Substitutions in a minibinder against a bacterial mobilisation domain-containing protein

The target was a bacterial mobilisation domain-containing protein, or possibly one domain of it.

Target sequence: MEKKYTITLRLSYDQFAWLGALCRRSKQTQSAVIRSLIENGTVRERITKEHIHIIRQLIGESTNLNQLAKQANTYGFFAVAKRCEKMAQHINQLIKQLKDDR

Starting binder sequence: DDNDLIFIELIINLQIFYIMAKILKKALDKMSDSSKKKKLKKKAEKAMKMTEEFKEKVENSDGSDEENDKLEKMGDKVFDAYMEIFDEIAKN

This is the structural model for those sequences.
């Protein structure tokens, strides 16, 4: 297809500054950078109310684990407290995945 | 005295296992690889059944040293069953 299509878009200040930085780093025009991003980039889904709800539930469970770890440490159940720590590490990984990507 | 402390420890472990089960369900529902997801769901169902068996035995324990030793070992097996699944999920 030889025909080229024109688009017009408005960017926020932060978006325009970032595009400018990409142009300077790559030594490319704005059009070239945008074409490269379209060819090589992906569009993420917006975070939904369901994703936000899941993240809140995971934070709540992490809080519950911290309370259980404190209780375990008070009684001297150090192996149990270590279980809480290991599980908290997995929860943090899940939260990061949901915030940064799908 | 010591039996009371062991009972408290077993109850804390049970609470941890229920938290692990809740989180595991959410993590599995978000997996895209349907073959791996199905395999891990079967392991999760087994770990959850082990959790319920652990709960029943803790609640019906006579508090003897022999029963407490069995329950502590059972708790270790339950924890390891959940952790195996979480470690598999983390590899992706």
């Amino acid at each position: 297809m030889e025909k080229k299509y024109t688009i017009t878009l408005r960017l926020s200040y932060d978006q325009f500054a970032w595009l400018g930085a990409l142009c300077r780093r790559s030594k490319q025009t704005q059009s070239a950078v945008i074409r490269s991003l379209i060819e090589n980039g992906t569009v993420r889904e917006r975070i939904t109310k369901e994703h936000i709800h899941i993240i809140r539930q995971l934070i709540g469970e992490s809080t519950n684990l911290n309370q259980l770890a404190k209780q375990a440490n008070t009684y001297g159940f150090f192996a149990v407290a270590k279980r809480c720590e290991k599980m908290a590490q997995h929860i943090n990984q899940l939260i990061k995945q949901l915030k940064d990507d799908r | 005295d010591d039996n009371d402390l062991i009972f408290i420890e077993l109850i804390i472990n049970l609470q941890i296992f229920y938290i692990m089960a809740k989180i595991l369900k959410k993590a599995l529902d978000k997996m895209s690889d349907s073959s791996k997801k199905k395999k891990l769901k079967k392991k999760a169902e087994k770990a959850m059944k082990m959790t319920e068996e652990f709960k029943e035995k803790v609640e019906n324990s006579d508090g003897s040293d022999e029963e407490n030793d069995k329950l502590e070992k059972m708790g270790d097996k339950v924890f390891d069953a959940y952790m195996e699944i979480f470690d598999e999920i983390a590899k992706n």

All structures and binding effects here were computed rather than measured, so they may be mistaken.

Trial 1. The substitution N13E greatly reduced predicted binding relative to the starting design, the first parent. In the binder's first helix, N13 had hydrogen-bonded to target R83. Glutamate might seem a natural partner for arginine, but the variant could not be placed reliably on the target, leaving the cause unclear.

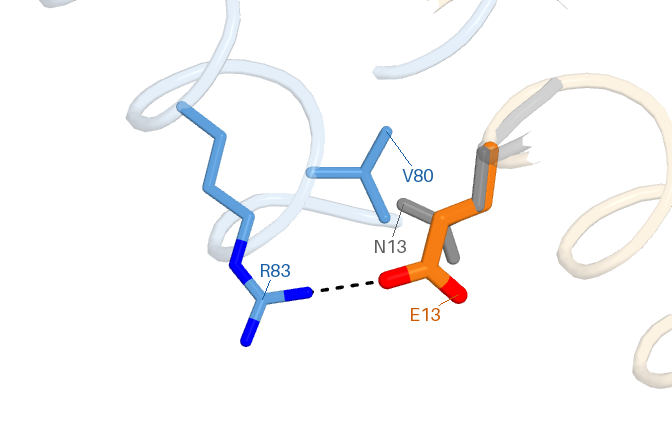
N13E is shown near target V80 and R83, with the old side chain in gray, the new one in orange and target residues in blue. Here and below, any dashes link polar atoms that lie close in one sampled model; the text goes by what most predictions agree on, which may be fewer bonds.

Trial 2. With F79I, in the binder's third helix, the modelled interaction got much weaker. F79 had rested against target R83, and the variant had no dependable binding geometry. A flat aromatic ring may have offered the arginine a surface that the shorter, branched isoleucine could not.

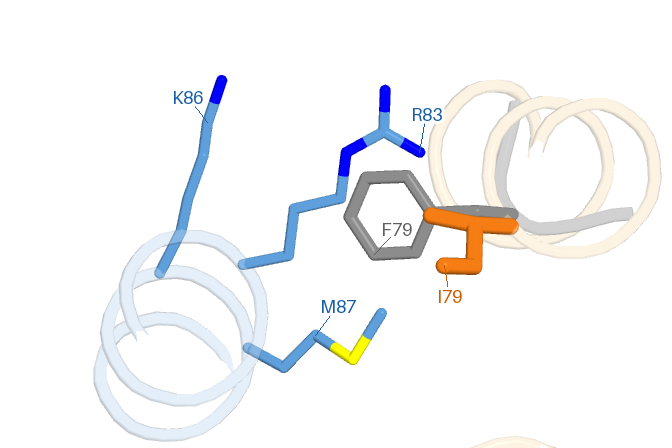
F79I is shown beside target R83, K86 and M87.

Trial 3. K22R, in the first helix, improved predicted binding and gave a new parent. Both lysine and arginine formed a salt bridge with target E61, so the contacts alone did not explain the gain. Arginine's broad guanidinium group may have met the carboxylate with better geometry.

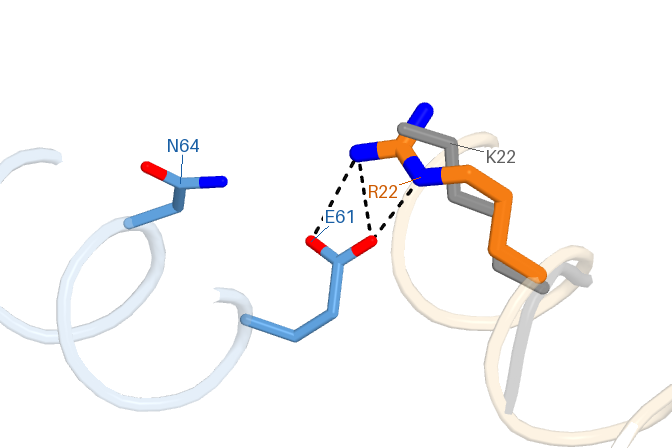
K22R appears with target E61 and N64.

Trial 4. D76N, in the third helix, left predicted binding essentially unchanged, and the parent was kept. A salt bridge to target R83 became a hydrogen bond, suggesting that a neutral polar partner served about as well here as a charged one.

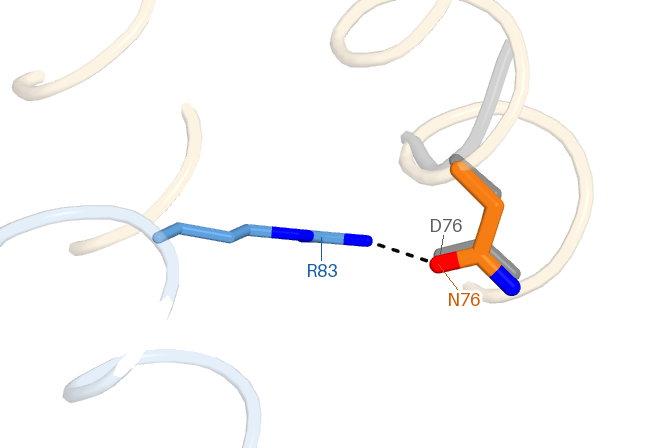
D76N is drawn next to target R83.

Trial 5. The first-helix substitution I19V underperformed the parent in silico. Isoleucine had touched target E61, N64 and L65, whereas valine, one carbon smaller, no longer reached N64. Nearby, target L68 traded binder I12 for I16, while binder N13 and R22 gained packing against target V80 and E61, respectively. These adjustments apparently failed to make up for the lost bulk.

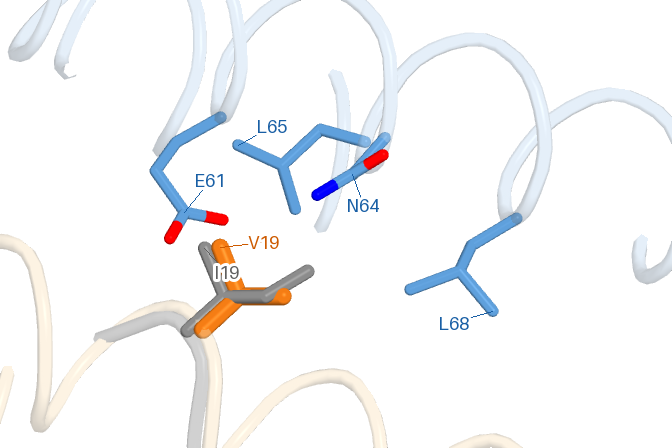
I19V is shown among target E61, N64, L65 and L68.

Trial 6. N13L was predicted to destabilize the complex severely. Leucine leaned on target V80 but gave up the hydrogen bond to R83, and binder I12 and I23 lost touch with target L68 and M87, respectively. Taken with N13E, this suggested a need for a compact, neutral polar side chain.

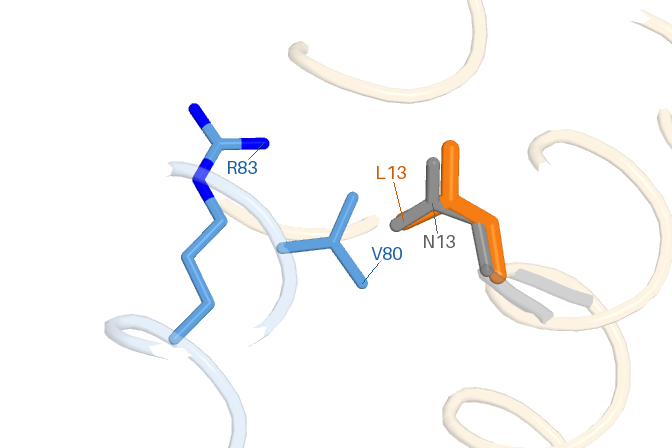
N13L appears beside target V80 and R83.

Trial 7. L5K, near the start of the first helix, reduced predicted binding. Leucine had lain against two target aromatics, Y75 and F77, and lysine kept only F77. A branched hydrocarbon probably covered these rings better than a flexible, charged chain.

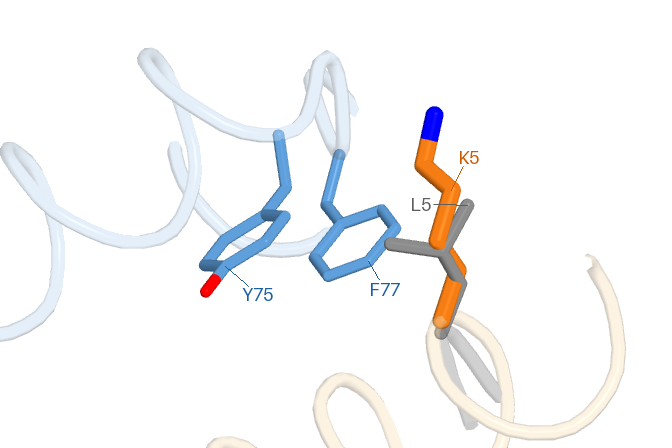
L5K is drawn with target Y75 and F77.

Trial 8. After I19K, the modelled interaction became far weaker. The parent's packing against target E61, N64 and L65 gave way to an uncertain arrangement of the two chains. Although E61 offered a possible charge partner, burying lysine beside L65 was probably too costly.

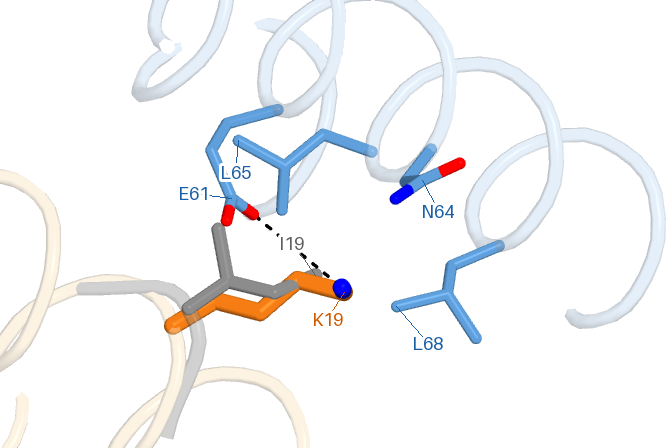
I19K is shown with target E61, N64, L65 and L68.

Trial 9. I19Y underperformed in silico by a wide margin, and no trustworthy complex emerged. Tyrosine may have been too bulky for the space that isoleucine filled beside target N64 and L65. With smaller, charged and larger replacements all faring worse, this position appeared to favor a closely fitting aliphatic residue.

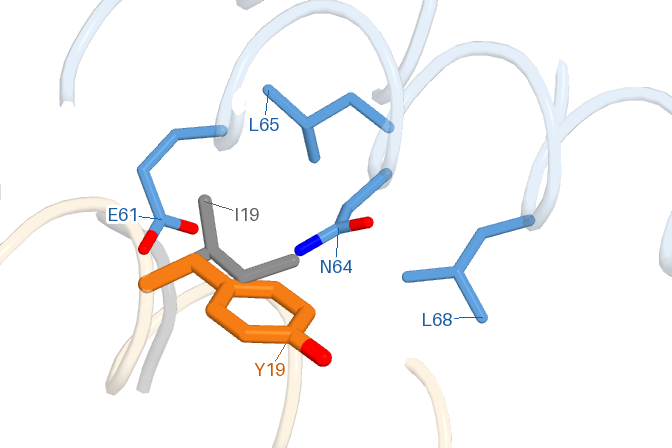
I19Y appears among target E61, N64, L65 and L68.

Trial 10. Together, I19K and M20S in the first helix and F79W and A90V in the third sharply reduced predicted binding. In the parent, I19 had sat against target E61, N64 and L65, M20 against M87 and F79 against R83, while A90 only grazed target H90 and Q93. The variant's contacts could not be assigned with confidence. I19K had been very damaging alone, so little could be concluded about the other three.

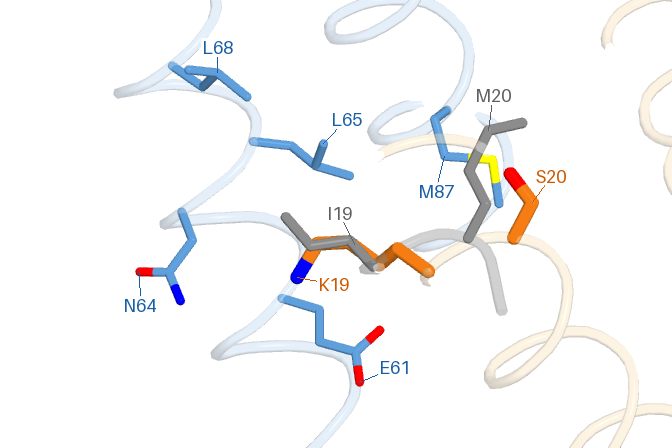
I19K and M20S are shown with target E61, N64, L65, L68 and M87.

Trial 11. The charge reversal R22D was predicted to destabilize the complex greatly. Arginine had formed a salt bridge with target E61, and with aspartate the binder found no convincing placement. Repulsion between two carboxylates was a likely cause, consistent with both lysine and arginine having paired with E61.

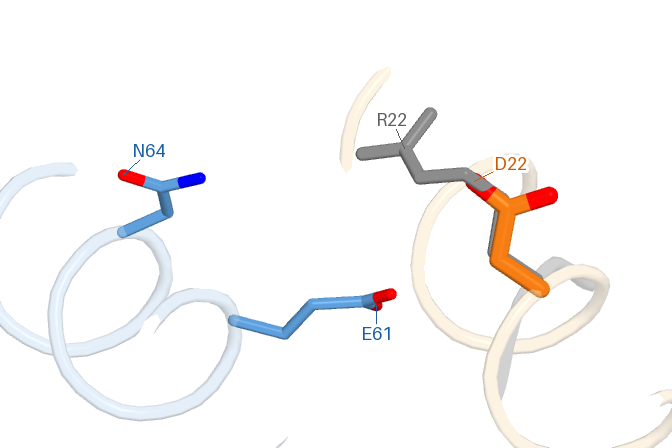
R22D is drawn beside target E61 and N64.

Trial 12. M83Q, in the third helix, made the modelled interaction weaker. Glutamine kept methionine's packing against target H90 and added a hydrogen bond to it. However, hydrogen bonds from binder D87 to target H90 and from binder K26 to target Q57 disappeared, so the new polar contact may have cost more than it supplied.

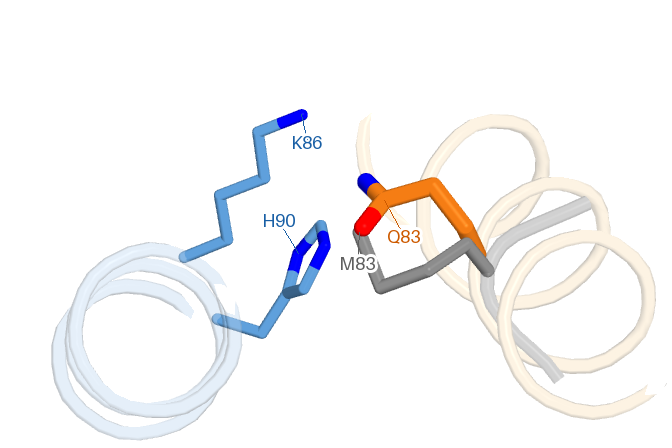
Binder M83Q appears with target K86 and H90.

Trial 13. A variant combining I12L, I16L, I23V and K26F, all in the first helix, outperformed the parent in silico and replaced it. Binder L12 kept target L68 and F77 while exchanging Q71 for A72, and binder L16 touched target R83 as well as C84. V23 retained isoleucine's target partners, L58, E61, M87 and I91. F26 gave up lysine's hydrogen bond to target Q57 but still lay against it, and also reached I54 and L58. Binder E9 lost contact with target V80. Wider hydrophobic coverage by F26 was a plausible contributor, though no single substitution could be credited.

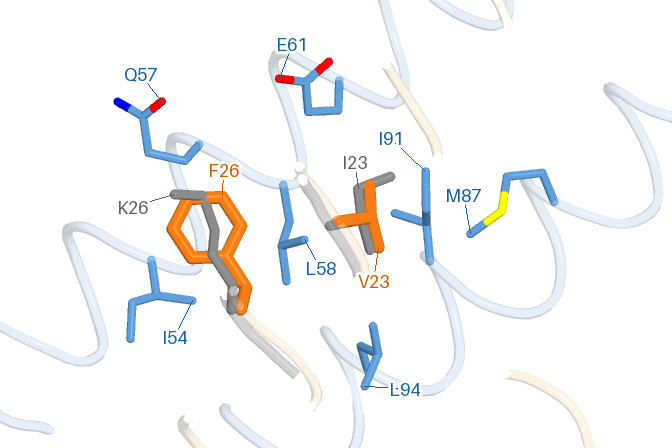
I23V and K26F are shown with target I54, Q57, L58, E61, M87 and I91.

Trial 14. With I8K, in the first helix, the modelled interaction got stronger, and this variant became the parent. Like isoleucine, lysine rested on target Y75 and F77, and binder E9 regained its contact with target V80. Lysine's methylene groups may have preserved the packing while its charge stayed in water, in contrast to L5K, which had lost one of the rings.

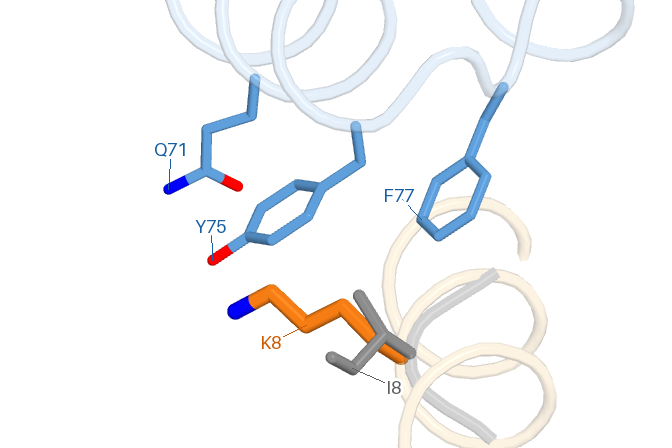
I8K is drawn near target Q71, Y75 and F77.

Trial 15. A90L, late in the third helix, performed about level with the parent in silico and was not carried forward. Alanine had scarcely reached target H90 and Q93, whereas leucine packed against both and against L94. Binder L16 meanwhile lost target L68, which may have offset the added contact.

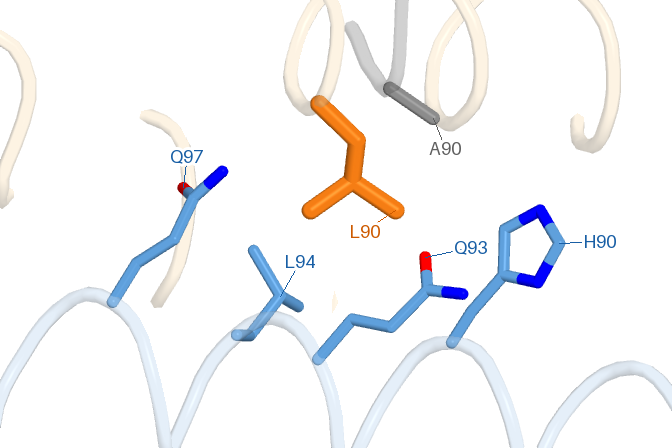
Binder A90L appears beside target H90, Q93, L94 and Q97.

Trial 16. L5I, L12P, M20I and V23I, made together in the first helix, greatly reduced predicted binding. Binder I5 and I20 kept target F77 and M87, respectively, but I23 lacked valine's contact with target L58. P12 touched target F77 and V80, abandoning L68, Q71 and A72. Binder K8, Q15 and D87 also lost contacts, although F79 gained one with target K86. Proline, which lacks the backbone NH that a helix relies on, was the likeliest cause but was not tested alone.

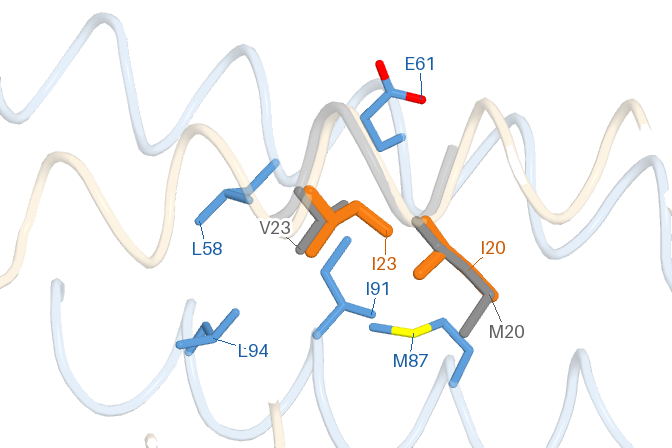
V23I and M20I are shown with target L58, E61, M87, I91 and L94.

Trial 17. The combination of E9R, L12M and M20W in the first helix with D87A in the third was predicted to destabilize the complex substantially. M12 and W20 kept their predecessors' partners, while R9 held target F77 but lost V80. Alanine removed D87's hydrogen bond to target H90, and binder L16 parted from target L68. Those losses or the bulk of tryptophan could have been responsible, but their effects could not be separated.

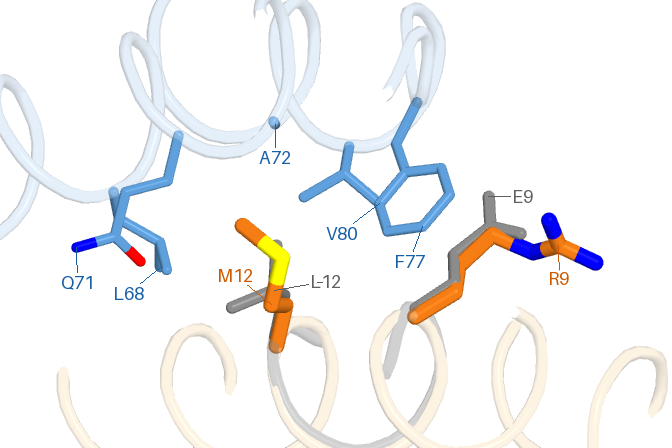
L12M and E9R are drawn with target L68, Q71, A72, F77 and V80.

Trial 18. V23F made the modelled interaction much weaker. Phenylalanine kept target L58, M87 and I91, lost E61 and reached H90 and L94. At the same time, binder M83, A27 and L16 lost their respective contacts with target H90, L94 and L68. The large ring seemed to gain its partners by displacing its neighbors, as though overfilling the site.

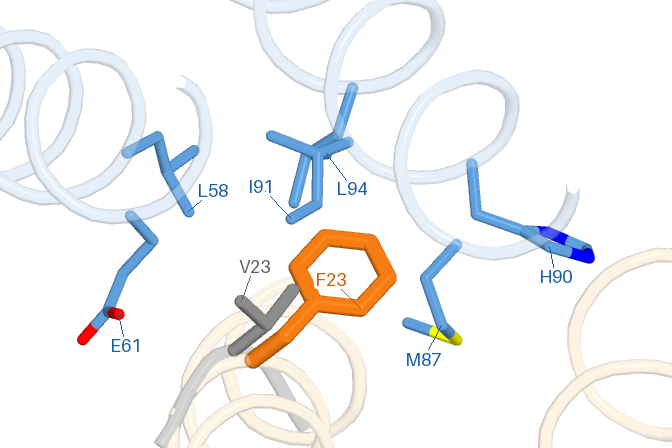
V23F appears among target L58, E61, M87, H90, I91 and L94.

The best design overall came from trial 14 and carried I8K, I12L, I16L, K22R, I23V and K26F. It far outperformed the starting design in silico, and its interface was predicted with confidence.

Final binder sequence: DDNDLIFKELILNLQLFYIMARVLKFALDKMSDSSKKKKLKKKAEKAMKMTEEFKEKVENSDGSDEENDKLEKMGDKVFDAYMEIFDEIAKN

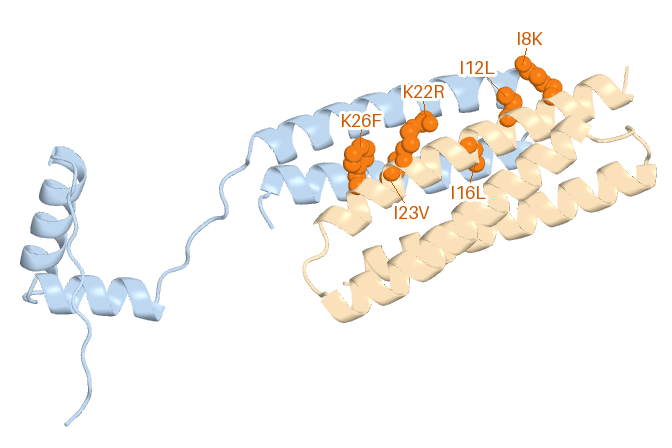
The final complex is shown with the target in pale blue, the binder in pale orange and the side chains that differ from the start as orange spheres.

The predictions favored a binder whose first helix laid a largely hydrophobic face along the target. Leucine suited binder position 5, beside target F77, while lysine was preferred to isoleucine at position 8. Position 19 needed a medium aliphatic side chain against target N64 and L65, and position 23 accepted valine or isoleucine near target M87 and I91. Binder L12, L16, V23 and F26 were favored as a set.

Among polar contacts, the predictions favored asparagine at binder position 13 for target R83, and a positive residue at 22, preferably arginine, for target E61. On the third helix, they favored phenylalanine at 79 against target R83 and methionine at 83 against target H90, with latitude at 76 and 90. They argued against lysine at 5, glutamate or leucine at 13, charge or a change of size at 19, an acid at 22, a large ring at 23 and, less certainly, proline within the first helix.